# Reading mutations in a minibinder against galactosyldiacylglycerol synthase

Target, a bacterial galactosyldiacylglycerol synthase or one domain of it: MINLYDTHGRPLGSISETHLQFLIDSMEEESLDDQDYYLEAATLDYLEARGADMELVHFLRGLLGDHTGLTVRWSRD

Starting minibinder: SENREEAERIISAIRQLLISLAEIEREAERYRRFLRESRDEESPGRAEARATLKRLFRQIKKSYRQVKKMIRTLREILEELEREEREDQ

In silico complex, binder last:
């Protein structure tokens, strides 16, 4: 189980290992040490276009809400 | 085709992300200017501005790297479309 947090350490929920691997494959270049992603509506449109499953897309859209953008950090339990 | 639709959606997403990136860069410049113009003062507003500027730089760096990956993905899709067209001839 992968926990998500905002930049202030507030919990945002959790995603699966499979969902995390999809995000890594979709948005990361090699050799990055950062464990965060910047998300906005266009980022989620990109993930959907790449074939993200609907559970992941719906969850992330819910986190974003009406905000212009959101930075999420992930960690493992 | 599905690949063509995917490419068009990715192009649209990249365009929007570049617009958003420019907006973040303009915001960062406003905080940089504030810090430059207030450098002779000690105030809580400067500390918050420094923290905000650091956050904005992290956002810019992350957004740029994400867009770079998206462009690479788009290139791969376009190459696949070209292969499909050659095979259909």
């Amino acid at each position: 189980m992968i926990n998500l947090y905002d930049t202030h350490g507030r919990p945002l929920g959790s995603i699966s290992e499979t969902h995390l691997q999809f995000l890594i494959d979709s948005m990361e270049e090699e050799s990055l040490d950062d464990q965060d992603y910047y998300l906005e509506a266009a980022t989620l449109d990109y993930l959907e276009a790449r074939g993200a499953d609907m559970e992941l897309v719906h969850f992330l859209r819910g986190l974003l809400g009406d905000h212009t953008g959101l930075t999420v950090r992930w960690s493992r339990d | 085709s599905e690949n063509r639709e995917e490419a068009e959606r990715i192009i649209s997403a990249i365009r929007q992300l570049l617009i958003s990136l420019a907006e973040i860069e303009r915001e960062a410049e406003r905080y940089r200017r504030f810090l430059r113009e207030s450098r002779d003062e000690e105030s809580p507003g400067r500390a918050e501005a420094r923290a905000t500027l650091k956050r904005l730089f992290r956002q810019i760096k992350k957004s740029y790297r994400q867009v770079k990956k998206m462009i690479r993905t788009l290139r791969e899709i376009l190459e696949e479309l070209e292969r499909e067209e050659r095979e259909d001839q």

All structures and binding outcomes described here came from computation, not experiment.

## 1. Arg9Val/Arg58Asn

Binder Arg9, in helix 1, lay against target Ala49, while Arg58, in helix 2, formed a salt bridge with target Asp36. The mutant was expected to be a much weaker binder. Val9 touched target Asp45 and Ala49, but Asn58 found no stable partner, and Lys62 lost its hydrogen bond to the target's Asp36 backbone. The looser hold on Asp36 was a plausible cause.

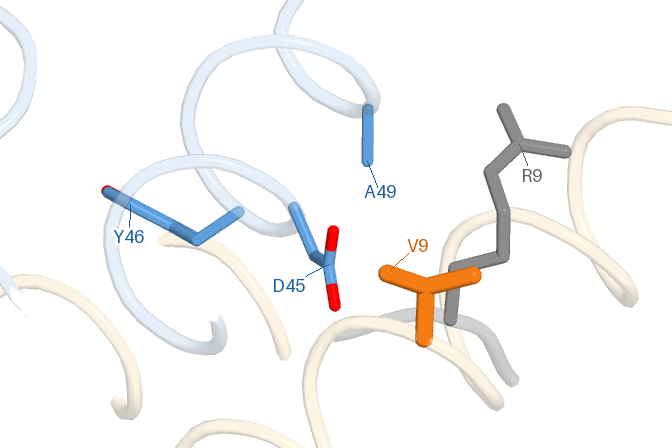
Arg9Val near Asp45, Tyr46 and Ala49, with the old side chain gray, the new one orange and target residues blue. Here and below, any dashes link polar atoms that lie close in one sampled model; the text follows the consensus of the predictions, so the two can differ.

## 2. Arg9Glu/Ile10Leu

In the parent sequence, Arg9 and Ile10 rested on target Ala49 and Tyr46, respectively. The predicted effect was strongly negative, and the complex could not be modelled reliably. Glutamate may have been repelled by this acidic target, or leucine may have fitted poorly.

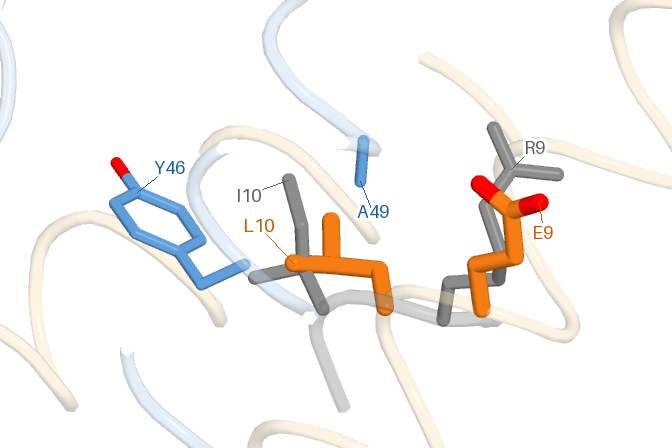
Arg9Glu/Ile10Leu near target Tyr46 and Ala49.

## 3. Glu6Arg/Lys62Ser

Binder Glu6 grazed target Ala49 and Arg50, whereas Lys62 formed salt bridges with target Asp34 and Asp36. These mutations were expected to reduce affinity. Arg6 and Ser62 hydrogen-bonded to the target backbone at Ala49 and Tyr38, respectively, which probably could not compensate for removing a positive charge from between two aspartates.

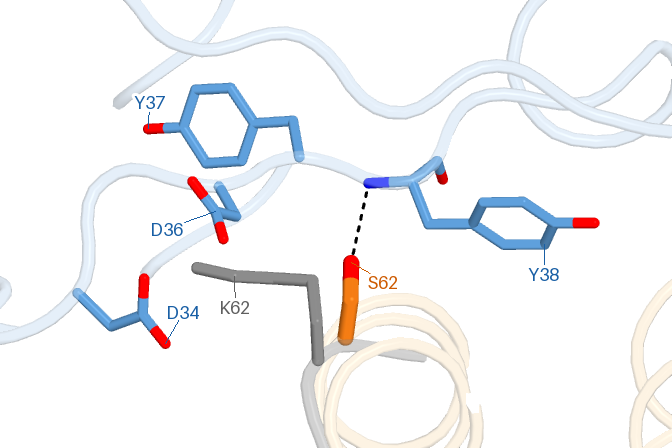
Lys62Ser with target Asp34, Asp36 and Tyr38.

## 4. Arg65Val/Gln66Tyr

In helix 2, Arg65 paired with target Asp34, and Gln66 touched target Met27 and hydrogen-bonded to the Tyr38 backbone. A weaker binder was expected. Tyr66 kept those contacts and added packing on target Tyr38 and Thr43, while Val65 met target Glu29. However, the salt bridges from binder positions 65 and 72 disappeared, perhaps outweighing the extra packing.

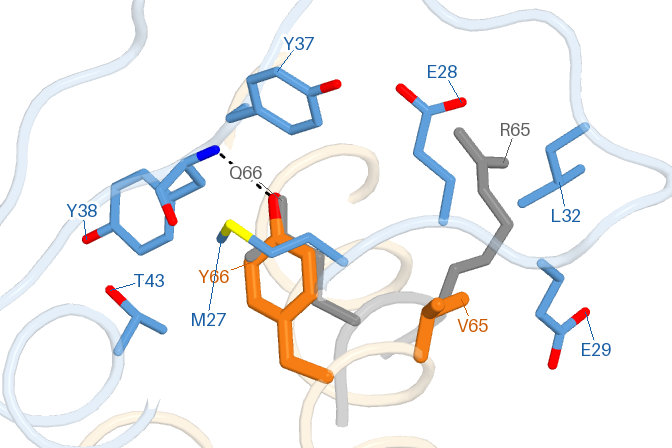
Arg65Val/Gln66Tyr among target Met27, Glu29, Tyr38 and Thr43.

## 5. Ile24Lys/Arg58His

Ile24, in helix 1, only brushed target Tyr38, and Arg58 paired with target Asp36. The mutant was expected to be a stronger binder and became the parent sequence. Lys24 lay along target Tyr38, hydrogen-bonded to it and formed a salt bridge with Glu40, while His58 held Asp36 through a hydrogen bond. Lysine probably suited this spot because its hydrocarbon stem could cover a ring while its charged tip reached an acid.

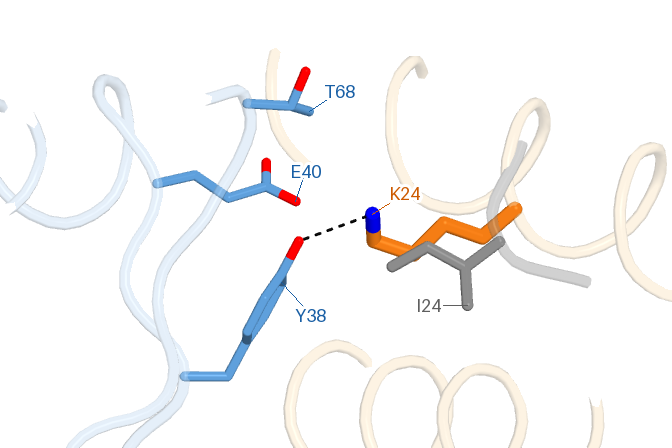
Ile24Lys beside target Tyr38 and Glu40.

## 6. Glu6Asp/Ile10Leu

Binder Glu6 made marginal contact with target Ala49 and Arg50, and Ile10 sat against target Tyr46. The pair was expected to reduce affinity sharply. Asp6 still grazed Ala49 and Leu10 still met Tyr46, so the contacts explained little. Mutant 2 also carried Leu10, which cast suspicion on leucine without isolating it.

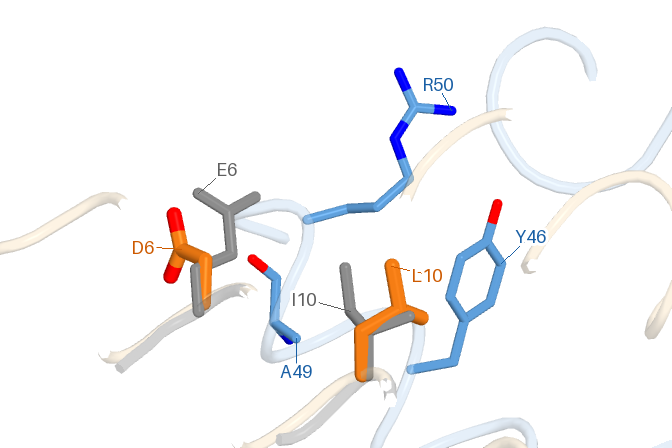
Glu6Asp/Ile10Leu near target Tyr46, Ala49 and Arg50.

## 7. Lys24Ile/Gln59Met

Binder Lys24 engaged target Tyr38 and Glu40, and Gln59 leaned on Tyr38 from helix 2. This mutant was expected to bind far more weakly. Both new side chains touched Tyr38, but the hydrogen bond and salt bridge from position 24 were gone, suggesting that nonpolar contact alone served this patch poorly.

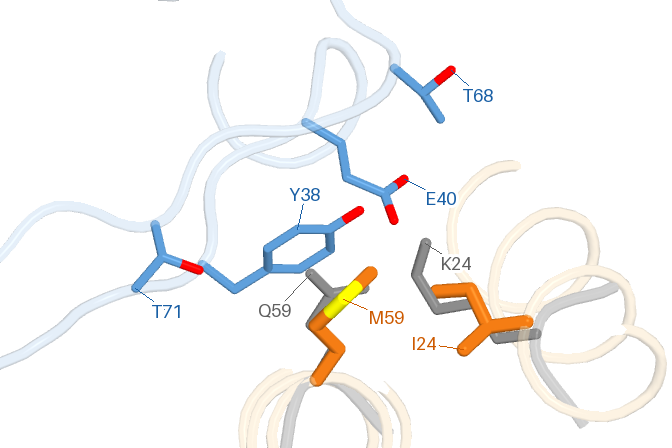
Lys24Ile/Gln59Met around target Tyr38 and Glu40.

## 8. Ile10Val/Ser63Asp

Ile10 contacted target Tyr46, while Ser63, in helix 2, scarcely reached target Tyr38. The predicted effect was about neutral, and the parent sequence was kept. Val10 preserved the Tyr46 contact. Asp63 gained packing on Tyr38 but brought its negative charge close to target Glu40, so gains and losses may have cancelled.

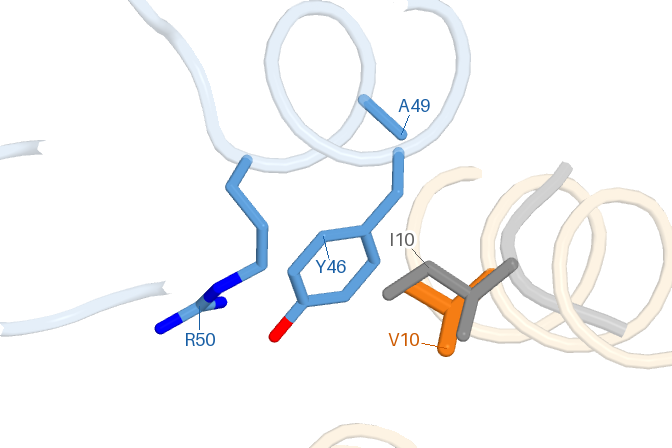
Ile10Val beside target Tyr46, Ala49 and Arg50.

## 9. Ser20Asp/Met70Leu

Ser20, in helix 1, hydrogen-bonded to target Glu40, and Met70, in helix 2, rested on target Tyr46. Affinity was expected to fall steeply, and no dependable binding arrangement emerged. Aspartate would have replaced a hydrogen-bond donor with a charge that repels Glu40, although branched Leu70 could also have contributed.

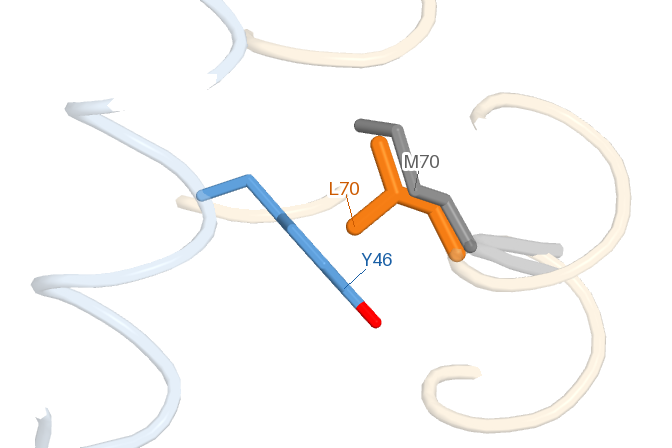
Met70Leu near target Tyr46, with the mutant laid onto the parent's pose.

## 10. Ile10Met/Ala13Val

Binder Ile10 and Ala13 shared target Tyr46, and Ala13 also touched Ala42. Here the predicted effect was negative. Both replacements kept those contacts and Val13 added target Asp45, but binder Thr73 lost its hydrogen bond and packing with Tyr46. The altered side chains may have disturbed the fit around that ring.

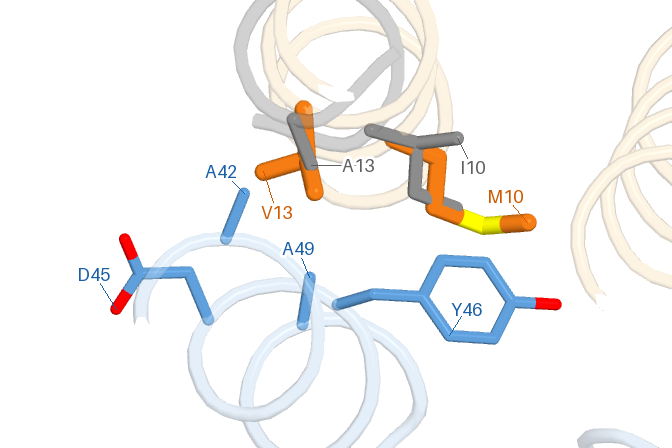
Ile10Met/Ala13Val against target Ala42, Asp45 and Tyr46.

## 11. Ala13Phe/His58Val

Ala13 sat close to target Ala42 and Tyr46, and His58 hydrogen-bonded to target Asp36. A far weaker binder was expected. Phe13 spread over target Asp45, Tyr46 and Ala49, while Val58 made no lasting contact and Lys24 lost its salt bridge. Crowding at position 13 and the release of Asp36 were both possible causes.

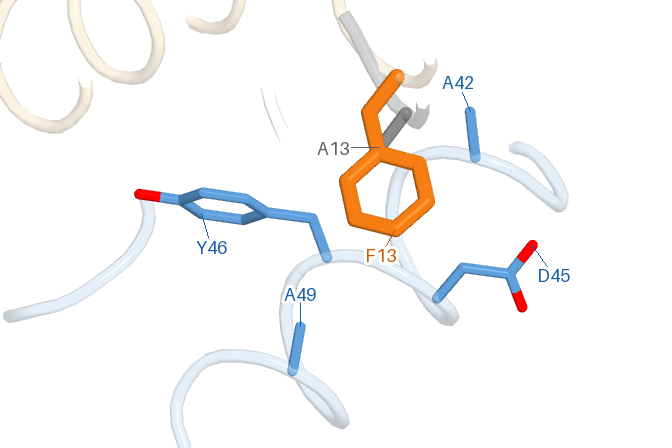
Ala13Phe over target Ala42, Asp45, Tyr46 and Ala49.

## 12. Arg9Tyr/Leu17Glu

Along helix 1, Arg9 touched target Ala49, and Leu17 covered target Glu40 and Ala42. The predicted effect was severely negative, leaving no trustworthy model of the complex. Glu17 would have put one acid against another, a likely penalty, though Tyr9's share remained unknown.

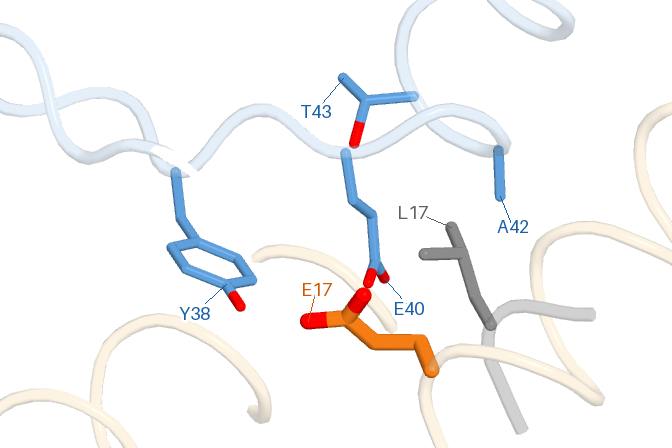
Leu17Glu near target Glu40 and Ala42.

## 13. Glu6Tyr/Gln59Phe

Binder Glu6 lay at the fringe of target Ala49 and Arg50, and Gln59 contacted target Tyr38. These mutations were expected to reduce affinity greatly. Tyr6 gained little, and Phe59 met target Thr71 instead of Tyr38. Binder Lys24 lost both its hydrogen bond and its salt bridge, suggesting that a bulky ring had disrupted the Tyr38 patch.

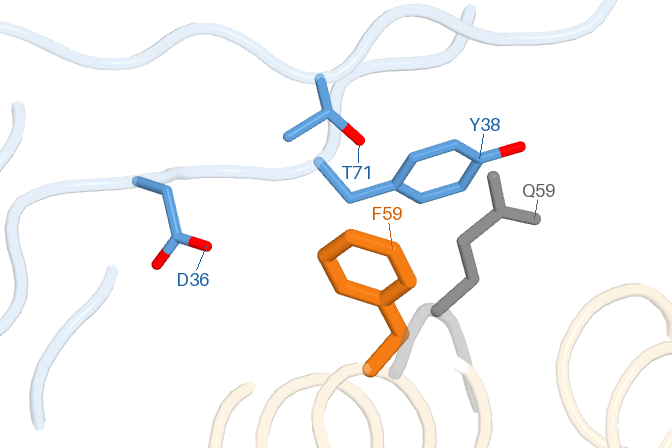
Glu6Tyr/Gln59Phe at position 59, with target Asp36, Tyr38 and Thr71.

## 14. Arg9His/Arg65Ile

Binder Arg9 rested on target Ala49, and Arg65 paired with target Asp34. Expected affinity was essentially unchanged, so the parent sequence stayed. His9 and Ile65 only skimmed target Ala49 and Met27, respectively, and binder Lys62 also let go of Asp34. Neither arginine, nor pairing with Asp34, appeared essential.

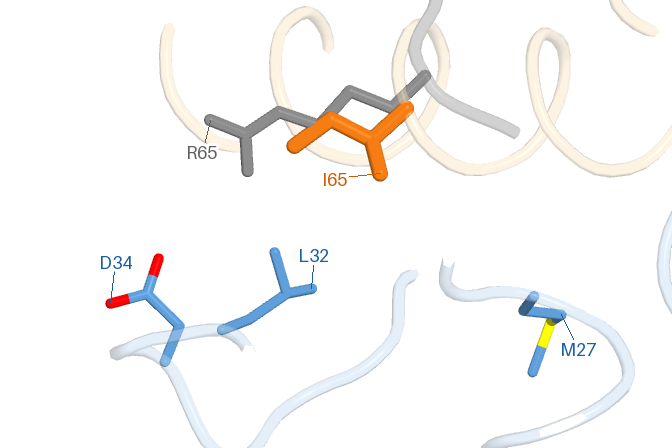
Arg65Ile near target Met27 and Asp34.

## 15. Lys62Glu/Arg72Glu

On helix 2, Lys62 bridged target Asp34 and Asp36, and Arg72 paired with target Glu29. The mutant was expected to be a drastically weaker binder and could not be placed with confidence. Both charge reversals faced acidic residues, so attraction had probably become repulsion.

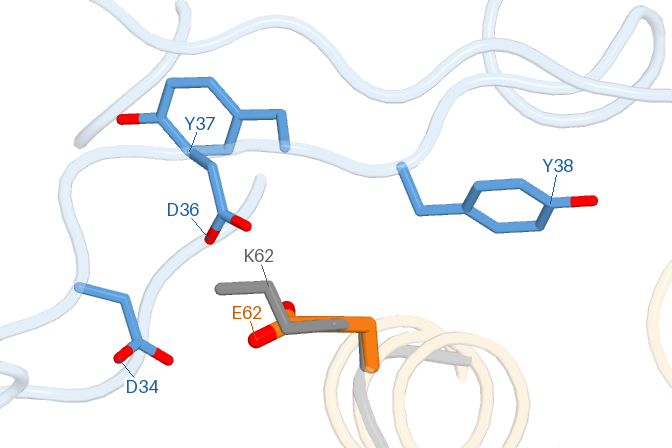
Lys62Glu near target Asp34 and Asp36, with the mutant laid onto the parent's pose.

## 16. Arg9Ile/Ser63Leu

Binder Arg9 contacted target Ala49, while Ser63 hardly touched target Tyr38. The combination was expected to enhance affinity and became the new parent sequence. Ile9 stayed on Ala49, and Leu63 packed against target Tyr38 and Glu40. Binder Lys62 gained contact with Tyr38 and Gln66 hydrogen-bonded to target Thr43, although Lys24 lost its salt bridge. Fuller coverage of Tyr38 without added negative charge may have helped, but neither mutation was tested alone.

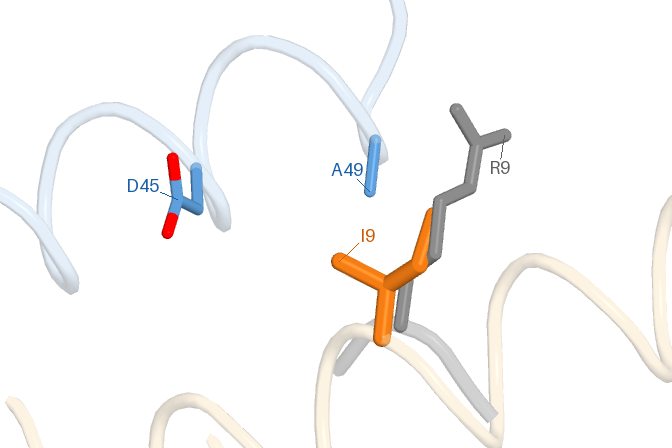
Arg9Ile beside target Asp45 and Ala49.

## 17. Glu6Ile/Gln66Lys

Binder Glu6 now rested on target Ala49, and Gln66 touched target Met27 and hydrogen-bonded to Thr43 and the Tyr38 backbone. The predicted effect was negative. Ile6 barely reached Ala49, while Lys66 kept the backbone bond but lost the one to Thr43. Binder Lys69 also came near the like-charged target Arg50, and together these changes may have loosened the interface.

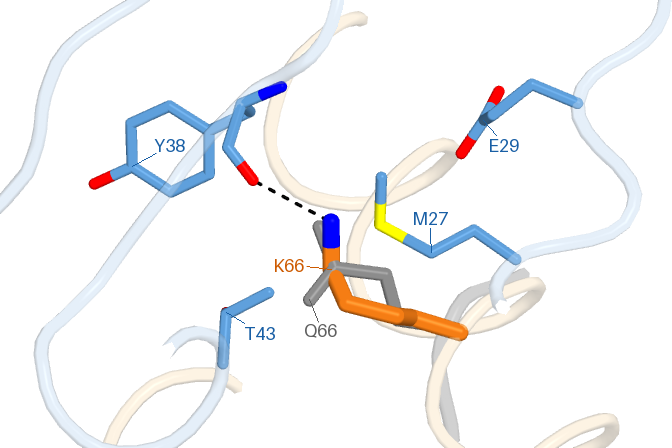
Gln66Lys among target Met27, Tyr38 and Thr43.

## What the predictions favored for this target

Mutant 16, carrying Arg9Ile/Ile24Lys/Arg58His/Ser63Leu, was the best design. Its interface was modelled with confidence, and it was expected to be a much stronger binder than the starting sequence.

Final sequence: SENREEAEIIISAIRQLLISLAEKEREAERYRRFLRESRDEESPGRAEARATLKRLFHQIKKLYRQVKKMIRTLREILEELEREEREDQ

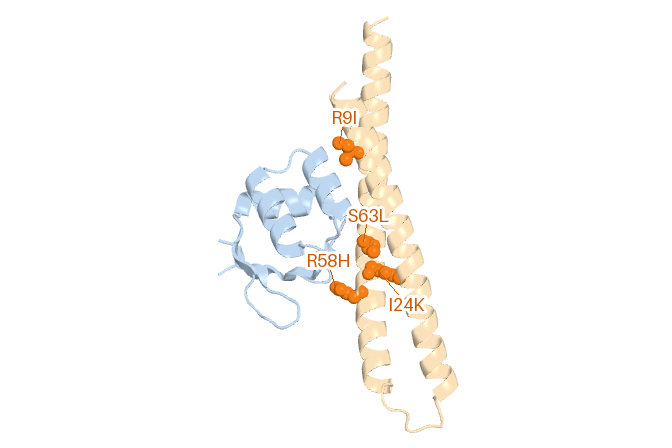
The final complex, with the target pale blue, the binder pale orange and side chains that differ from the start as orange spheres.

Because mutations came in pairs, preferences at single positions remained inferences. Facing the target's acidic residues, the predictions favored positive charges or hydrogen-bond donors: binder Ser20 for Glu40, His58 and Lys62 for Asp36, and Arg72 for Glu29. Binder Arg65 seemed more dispensable.

Around target Tyr38, they favored packing combined with hydrogen bonding, supplied by binder Lys24, Gln59, Leu63 and Gln66. Along the target helix bearing Ala42, Tyr46 and Ala49, they favored nonpolar side chains of modest size: binder Ile9, Ile or Val at 10, Ala13, Leu17 and Met70, with Thr73 hydrogen-bonding to Tyr46.

The changes to avoid, judged by predicted affinity, were acids at binder positions 17, 20, 62 and 72, larger residues at 13, leucine at 10, an aromatic ring at 59, and side chains at 58 that lost touch with target Asp36.